# Fitting a nanobody to an arginine-rich patch on a response regulator

How does a binder grip a surface where greasy side chains sit among charged ones? This site, on a DNA-binding OmpR family response regulator from Propionibacteriales, posed that problem. Its helices and loops mixed leucines and valines with acids and several arginines, so a partner had to cover nonpolar surface while leaving the charges paired or in water.

Target sequence: MAQVLVVEDEAKIGALLSSALEANGSGVTWCRDGRAALSAVNARAFDLALLDLGLPDVDGIEVCRLLKRRQPQCVVVVLTARRDEMDVIEGLSRGRTTT

Starting binder, a 120-residue nanobody: DVQLVESGGGLVQPGGSLRLSCAASGDGFEDYDMGWYRQAPGKQRELVATILPLSLTDYADSVKGRFTISRDNAKNTVYLQMNSLRPEDTAVYYCNAHISDYNGEEKDYWGQGTLVTVSS

Folding the sequences together gives this model.
Amino acid sequence: MAQVLVVEDEAKIGALLSSALEANGSGVTWCRDGRAALSAVNARAFDLALLDLGLPDVDGIEVCRLLKRRQPQCVVVVLTARRDEMDVIEGLSRGRTTT
Amino acid sequence: DVQLVESGGGLVQPGGSLRLSCAASGDGFEDYDMGWYRQAPGKQRELVATILPLSLTDYADSVKGRFTISRDNAKNTVYLQMNSLRPEDTAVYYCNAHISDYNGEEKDYWGQGTLVTVSS
Repeated sequence: MAQVLVVEDEAKIGALLSSALEANGSGVTWCRDGRAALSAVNARAFDLALLDLGLPDVDGIEVCRLLKRRQPQCVVVVLTARRDEMDVIEGLSRGRTTT
Repeated sequence: DVQLVESGGGLVQPGGSLRLSCAASGDGFEDYDMGWYRQAPGKQRELVATILPLSLTDYADSVKGRFTISRDNAKNTVYLQMNSLRPEDTAVYYCNAHISDYNGEEKDYWGQGTLVTVSS
């Protein structure tokens, strides 16, 4: 089961991303700030990270650098706009419907 | 191994200020949780302040608003700026470096301490 880190401070978007990923069989850890992301990175290995740079406590670029350094096998996808997040959610919803 | 060397302690009057420094040797400084602890005579060592990777900070309630922890990753150094010092702040101050990873490995290093005395 793939382990996915979602770093997103907006409650509605984070919940939608998490639900879509879980429905597609992923284990999801959802963090709403850089502090939570740091703790998660120290506690668990991730295969994929979806990272919103607009974090309330730290520079999101620095979170990206930390992820690449601490977990070099983790694919980091930076979400730069609301459209990127909605595209991911929509894609996962379509993939979930196999019949 | 990481070695930690504290400096900057001394005697100061109540209301005064001191700046403590902790020089760290070794690789990977920016990934360590760095902290200052203190131990007054006859008391247990207590946490004063921490600074995590990404410069995330946390403080004991007794020092909030008076002490500021900071780090300079280029110099492998952590600082504790102590303002509005009180006699109750008298203690040996210790620098700590802690790191853990998702594989369960933990490393914990301590300096030898620097004495701060706040007295009339």

All structures and binding effects described here were computed, not measured. Residues are numbered sequentially along each chain, without an antibody numbering scheme.

All three of the nanobody's binding loops, CDR1 to CDR3, reached the target. A script chose the substitutions, and each mutant was compared with its parent sequence, the best design up to that point.

## 1. P53I, T57Y and Y102M

In the binder's CDR2, P53 rested on target L38 and T57 made a backbone hydrogen bond to target R35. In CDR3, Y102 lay against target A43, R44, A45 and Q71, with a backbone-to-backbone hydrogen bond to N42. With P53I, T57Y and Y102M, the binder was predicted to hold the target far less firmly.

No reliable bound arrangement emerged. Three contact residues had changed together, so none could be blamed individually.

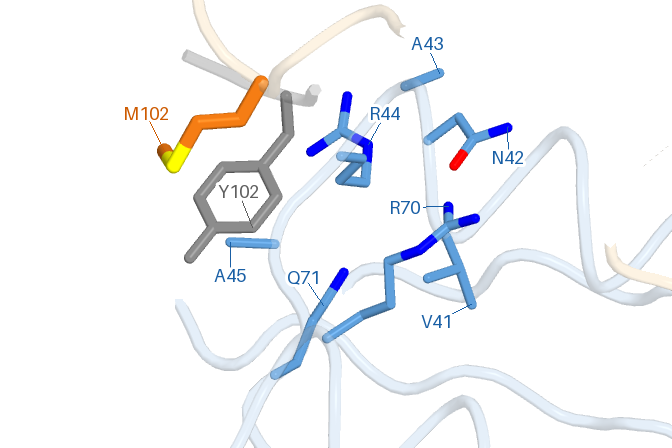
Y102M laid onto the parent's pose, with the old side chain gray, the new one orange, and target residues including A43, R44 and A45 blue. Each close-up shows one of several predicted models, with close polar atoms joined by dashes; only those that persist from model to model count as bonds in the text.

## 2. T57S, D101Y and Y102N

This mutant again altered binder T57 and Y102, along with D101, which only grazed target N42. Basically, the trio pushed predicted binding sharply downward.

The model could not place the nanobody with confidence. Losing the ring at 102 was a plausible cause, though it was not isolated here.

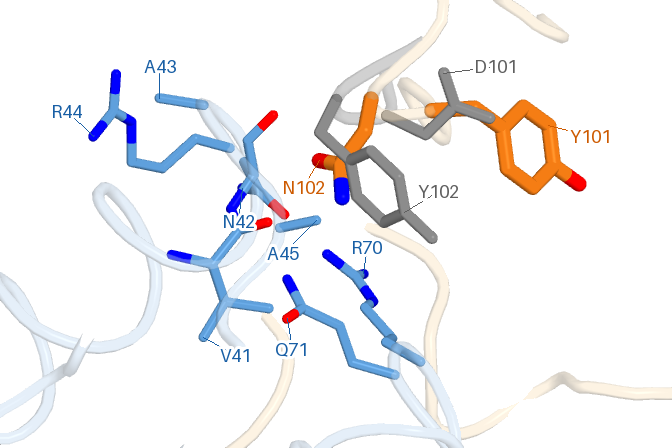
Y102N and D101Y beside target V41 through A45, R70 and Q71.

## 3. L52N

Binder L52, in CDR2, leaned on target L38 and was replaced by the smaller, polar asparagine. Next to the parent sequence, the L52N mutant was predicted to bind better.

N52 still met L38, and nearby binder L54 gained contact with target G34. A smaller residue may have let the loop settle closer to the helix. L52N was carried forward.

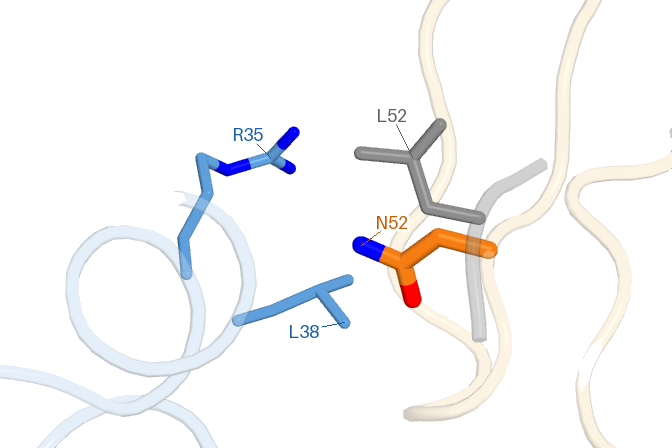
L52N with target R35 and L38.

## 4. E30Q

In CDR1, binder E30 lay against target R69 and formed a salt bridge with it. E30Q, which removed the charge but kept the shape, was evaluated, and the computed call was neutral.

Q30 kept the packing without the salt bridge. That charge pair apparently added little, as is common where water competes for both partners. The parent sequence kept E30.

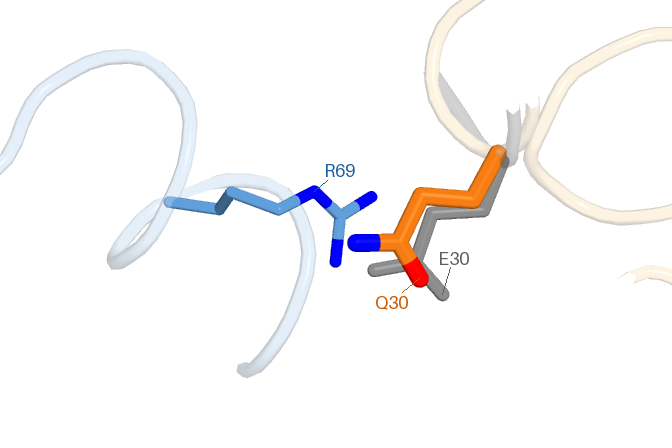
E30Q with target R69.

## 5. L56P

Binder L56, in CDR2, sat against target R35 and D57. L56P, applied to this binder, yielded a far looser predicted complex.

No dependable pose remained. Proline has less reach than leucine, restricts the backbone and lacks an amide hydrogen, so it may have cost both the contacts and the shape of the loop.

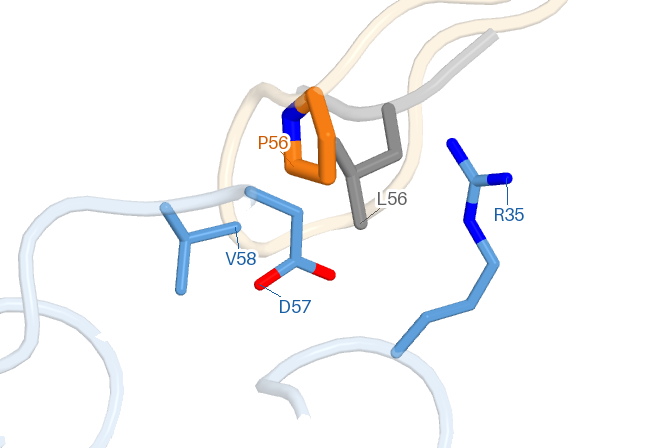
L56P near target R35, D57 and V58.

## 6. I99V

Binder I99, in CDR3, only brushed target R70. With I99V, one carbon smaller, the binder held the target less firmly in the model.

V99 made no consistent target contact. So faint a touch hardly explained the loss, and the side chain may also have helped support its own loop.

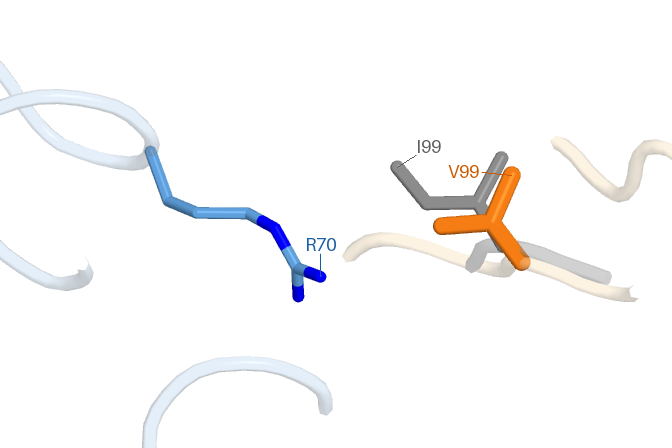
I99V near target R70.

## 7. N52F

The binder's new N52, resting on target L38, was exchanged for a bulky phenylalanine. Basically, N52F drove expected binding steeply downward.

F52 merely skimmed target R35 and L38, and binder L54 lost its contact with target G34. Asparagine, leucine and phenylalanine thus fared progressively worse as size grew, suggesting that bulk here kept the loop from seating.

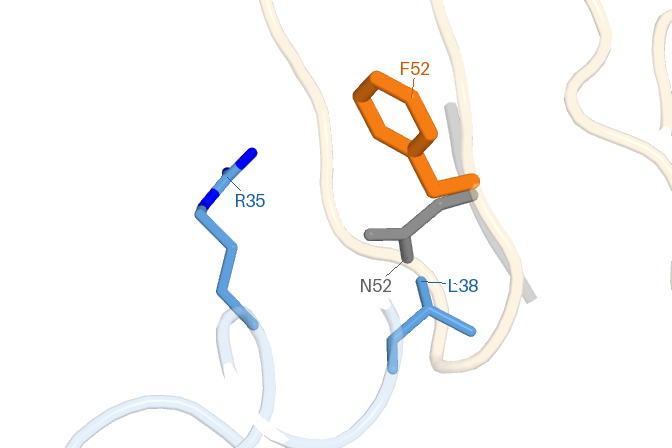
N52F with target R35 and L38.

## 8. L54V, L56Q and D101F

Binder L54 nestled among target G34, L38, V58, E62 and V63. Binder L56 met target R35 and D57, while D101 grazed target N42. Next to the parent sequence, the mutant carrying L54V, L56Q and D101F was predicted to bind far worse.

It had no convincing docked position. Shortening one leucine and making the other polar probably eroded CDR2's nonpolar grip, although the new ring at 101 could also have contributed.

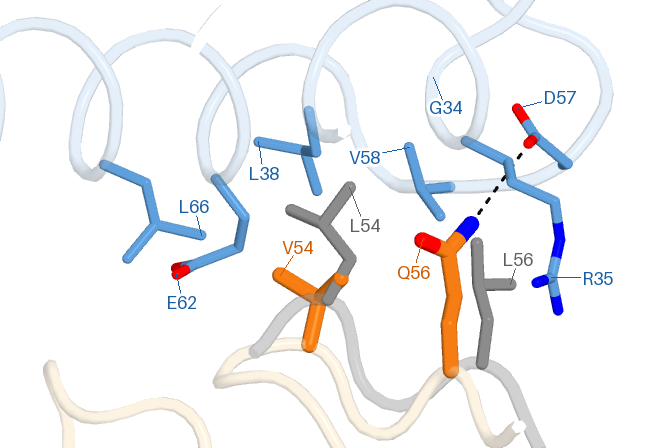
L54V and L56Q among target residues including G34, R35, L38, D57 and V58.

## 9. E30W

Tryptophan replaced binder E30, the salt-bridge partner of target R69. E30W was assessed for its effect on binding, and the prediction was unfavorable.

W30 still lay against R69. Binder D31 gained a backbone hydrogen bond to target R70, but binder L54 lost contact with target V58. Since glutamine had shown the charge to be dispensable, the likelier problem was a large ring shifting the fit.

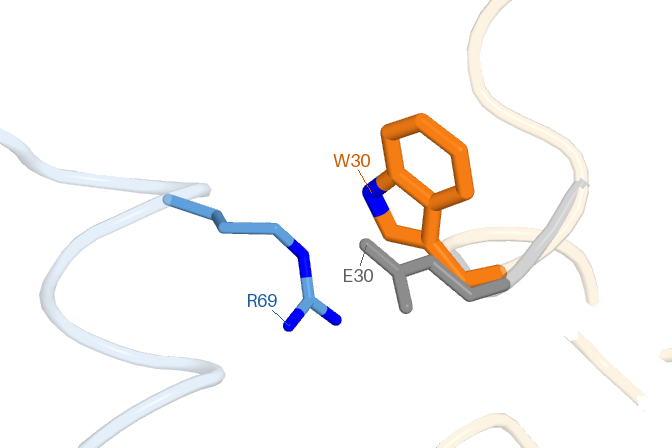
E30W with target R69.

## 10. S100M

Binder S100, in CDR3, made a backbone hydrogen bond to target R70. Applying S100M yielded a binder predicted to be about equivalent to the parent sequence.

M100 lacked that bond and touched target N42 and R70 only lightly. Either the bond mattered little or the new touches offset its loss. Serine stayed.

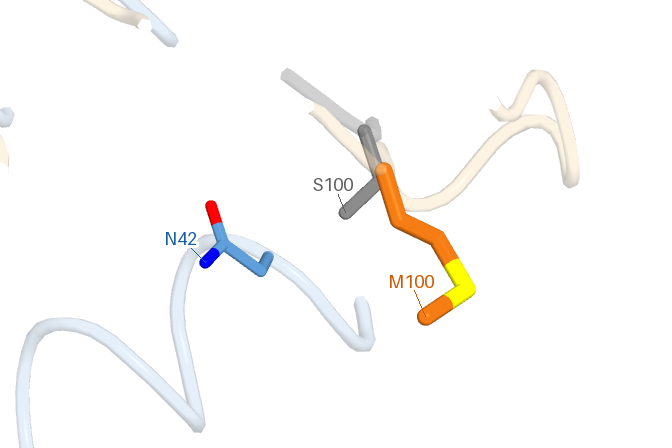
S100M near target N42.

## 11. Y102F

Binder Y102 covered target A43, R44, A45 and Q71 and bonded to the backbone of N42. With Y102F, which removed only the hydroxyl, the binder was expected to hold the target about as firmly.

F102 covered the same residues, although the backbone bond was gone. The ring therefore seemed to do most of the work. The parent sequence retained tyrosine.

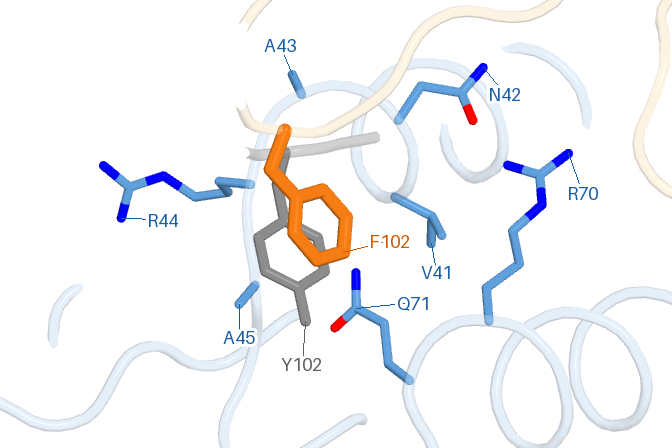
Y102F beside target V41 through A45, R70 and Q71.

## 12. I99L

Binder I99, in glancing contact with target R70, became its isomer leucine. Basically, I99L pushed modelled binding upward.

L99 also just brushed R70, so the contacts did not explain the gain. Isoleucine and valine both branch next to the backbone, whereas leucine branches farther out, which may have suited the loop better. I99L joined L52N in the parent sequence.

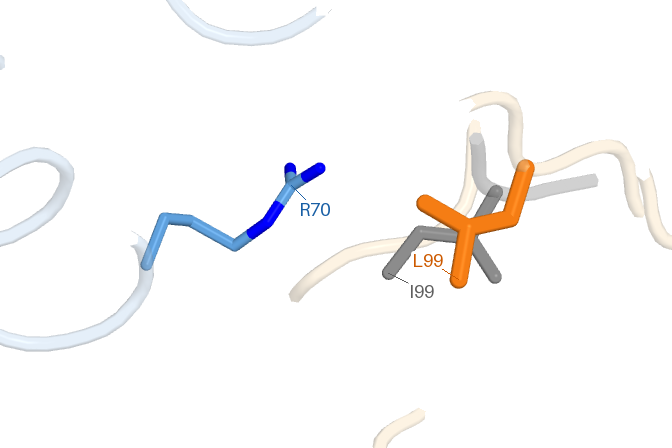
I99L near target R70.

## 13. E30I, D101T and E105P

Binder E30 paired with target R69, D101 lightly touched target N42 and R70, and E105, also in CDR3, had no lasting target contact. Next to the parent sequence, the mutant with E30I, D101T and E105P was computed to bind better.

I30 lay against R69, T101 settled onto N42, and P105 stayed out of steady contact. Binder D31 gained a salt bridge to target R70 but stopped packing against R69, and binder Y102 lost target Q71.

A closer fit at 101 or a proline-stiffened loop might have helped, but no substitution could be credited alone. Notably, the gain came despite removing three acids from a binder facing arginines. All three substitutions were carried forward.

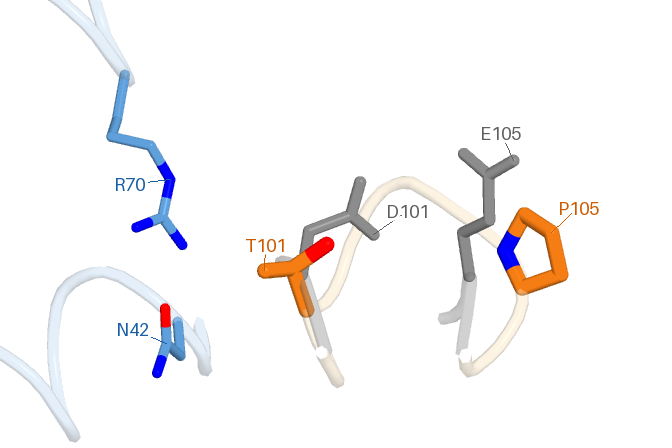
D101T and E105P, shown with target N42 and R70.

## 14. T101Y

Binder T101, seated on target N42, gave way to a much larger tyrosine. T101Y was evaluated, and the computed verdict was unfavorable.

Y101 reached both N42 and R70 on the target, and binder L54 picked up target L38. However, binder D31 lost its salt bridge with R70. The ring may have disturbed that arginine, trading a useful charge pair for less valuable packing.

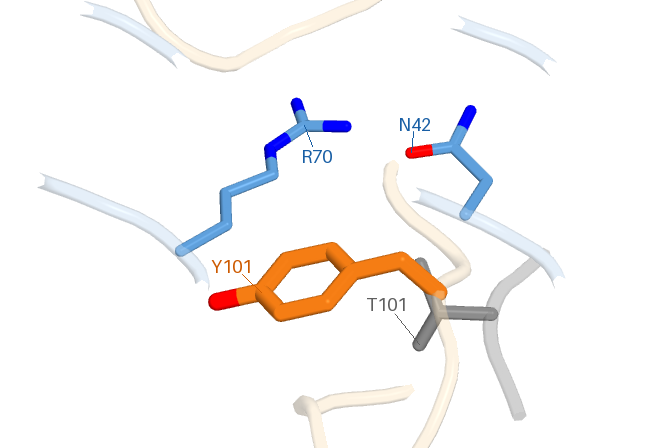
T101Y with target N42 and R70.

## 15. Y102N

Binder Y102, lying across target A43, R44 and A45 and bonded to the backbone of N42, now changed on its own. Y102N yielded a binder predicted to be far looser.

N102 kept the backbone bond and added a hydrogen bond to the backbone of target R44, but its packing shrank to R44 alone. Binder T101 also lost its seat on target N42. Set beside the tolerated phenylalanine, this suggested that extra hydrogen bonding could not replace a broad ring.

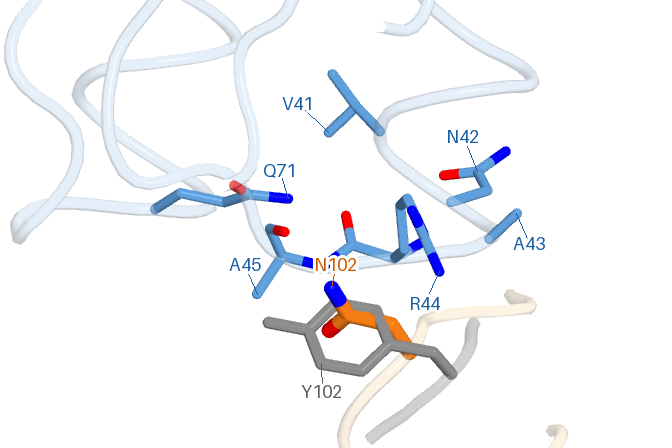
Y102N beside target V41 through A45 and Q71.

## 16. L54A, L56I and Y102L

Binder L54 contacted target G34, V58, E62, V63 and L66. Binder L56 met target R35 and D57, and Y102 covered target A43 through A45. With L54A, L56I and Y102L, the binder's predicted hold was much weaker.

No trustworthy pose was found. All three replacements were nonpolar, so size and shape probably mattered beyond greasiness, though their separate effects were unknown.

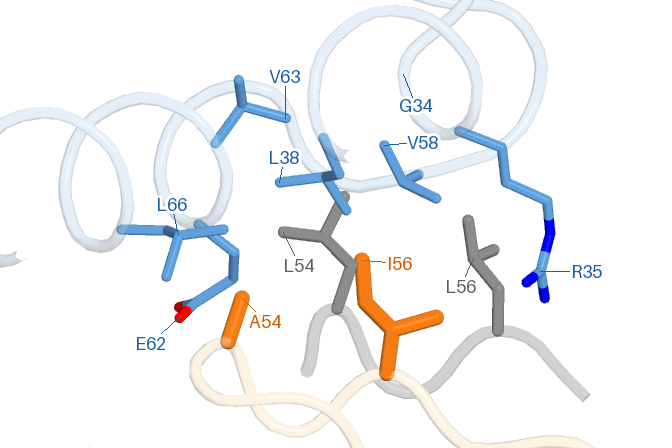
L54A and L56I among target residues including G34, R35, V58, E62, V63 and L66.

## 17. S55G, T101F and Y102W

Binder S55, in CDR2, had no stable target contact, while T101 rested on target N42 and Y102 on target A43 through A45. Basically, S55G, T101F and Y102W together pushed predicted binding downward.

G55 remained out of contact, and F101 lay against target R70 instead of N42. W102 kept the backbone bond and covered target N42 through A45. Binder L54 gained target L38, but binder T57 lost its bond to target R35. The ring at 101 was a suspect, given T101Y, but a more flexible CDR2 or the larger tryptophan could also have been responsible.

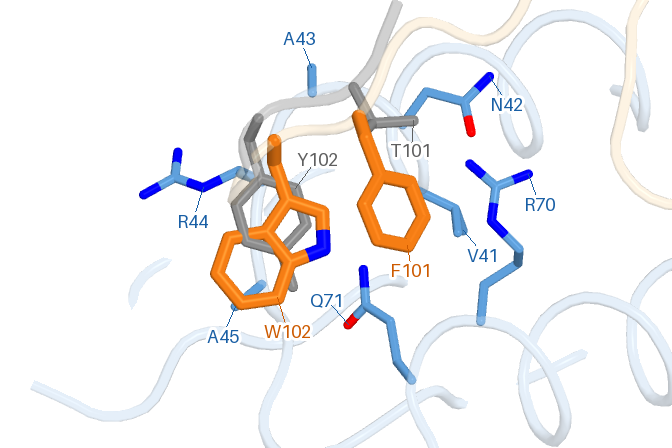
Y102W and T101F beside target V41 through A45, R70 and Q71.

## 18. D33V, L99K and S100A

Each of these binder residues touched the target only faintly: D33 in CDR1 at target L38, L99 at target R70, and S100 at target N42. Next to the parent sequence, the mutant with D33V, L99K and S100A was predicted to bind far worse.

The model found no well-defined complex. Lysine near R70 could have caused charge repulsion, or the substitutions could have disturbed the support for the loops. None was kept.

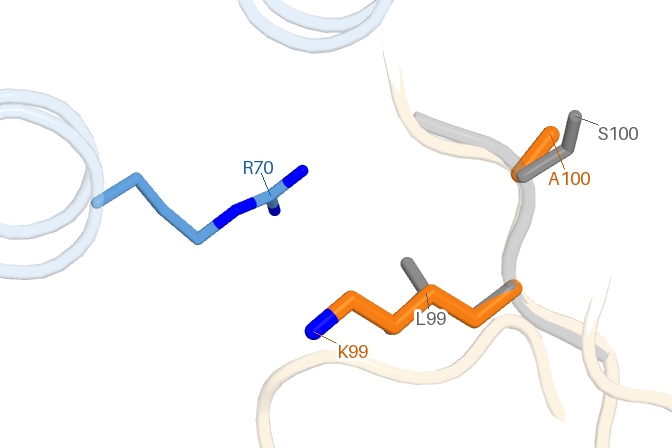
S100A and L99K laid onto the parent's pose, near target R70.

## What this target wants from a binder

The best design was mutant 13, which carried E30I, L52N, I99L, D101T and E105P. It was predicted to bind far better than the starting nanobody, and its interface was modelled with confidence.

Final sequence: DVQLVESGGGLVQPGGSLRLSCAASGDGFIDYDMGWYRQAPGKQRELVATINPLSLTDYADSVKGRFTISRDNAKNTVYLQMNSLRPEDTAVYYCNAHLSTYNGPEKDYWGQGTLVTVSS

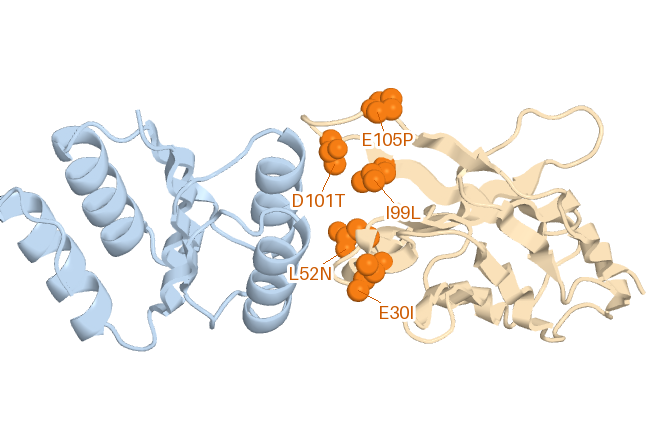
The final complex, with the target pale blue, the binder pale orange, and side chains that differ from the start as orange spheres.

The predictions favored two main areas of packing. One was CDR2, where binder L54 lay among target G34, V58, E62, V63 and L66, and binder L56 met target R35 and D57. A compact asparagine at binder position 52 sat beside P53 on target L38, and binder T57 added a backbone hydrogen bond to target R35. Positions 53, 54 and 57 were never changed alone, so the case for keeping them rested on their contacts and on combined substitutions.

The other was an aromatic ring at binder position 102, either tyrosine or phenylalanine, spread across target A43, R44 and A45. Around these areas, the predictions favored leucine at 99, threonine over tyrosine at 101, and an arrangement that paired binder D31 with target R69 and R70. Position 30 needed no negative charge.

The predictions argued against large rings at binder positions 30, 52 and 101, proline at 56, valine at 99 and a small polar residue such as asparagine at 102. Despite the site's many arginines, they favored well-fitted side chains over simply keeping as many acids as possible.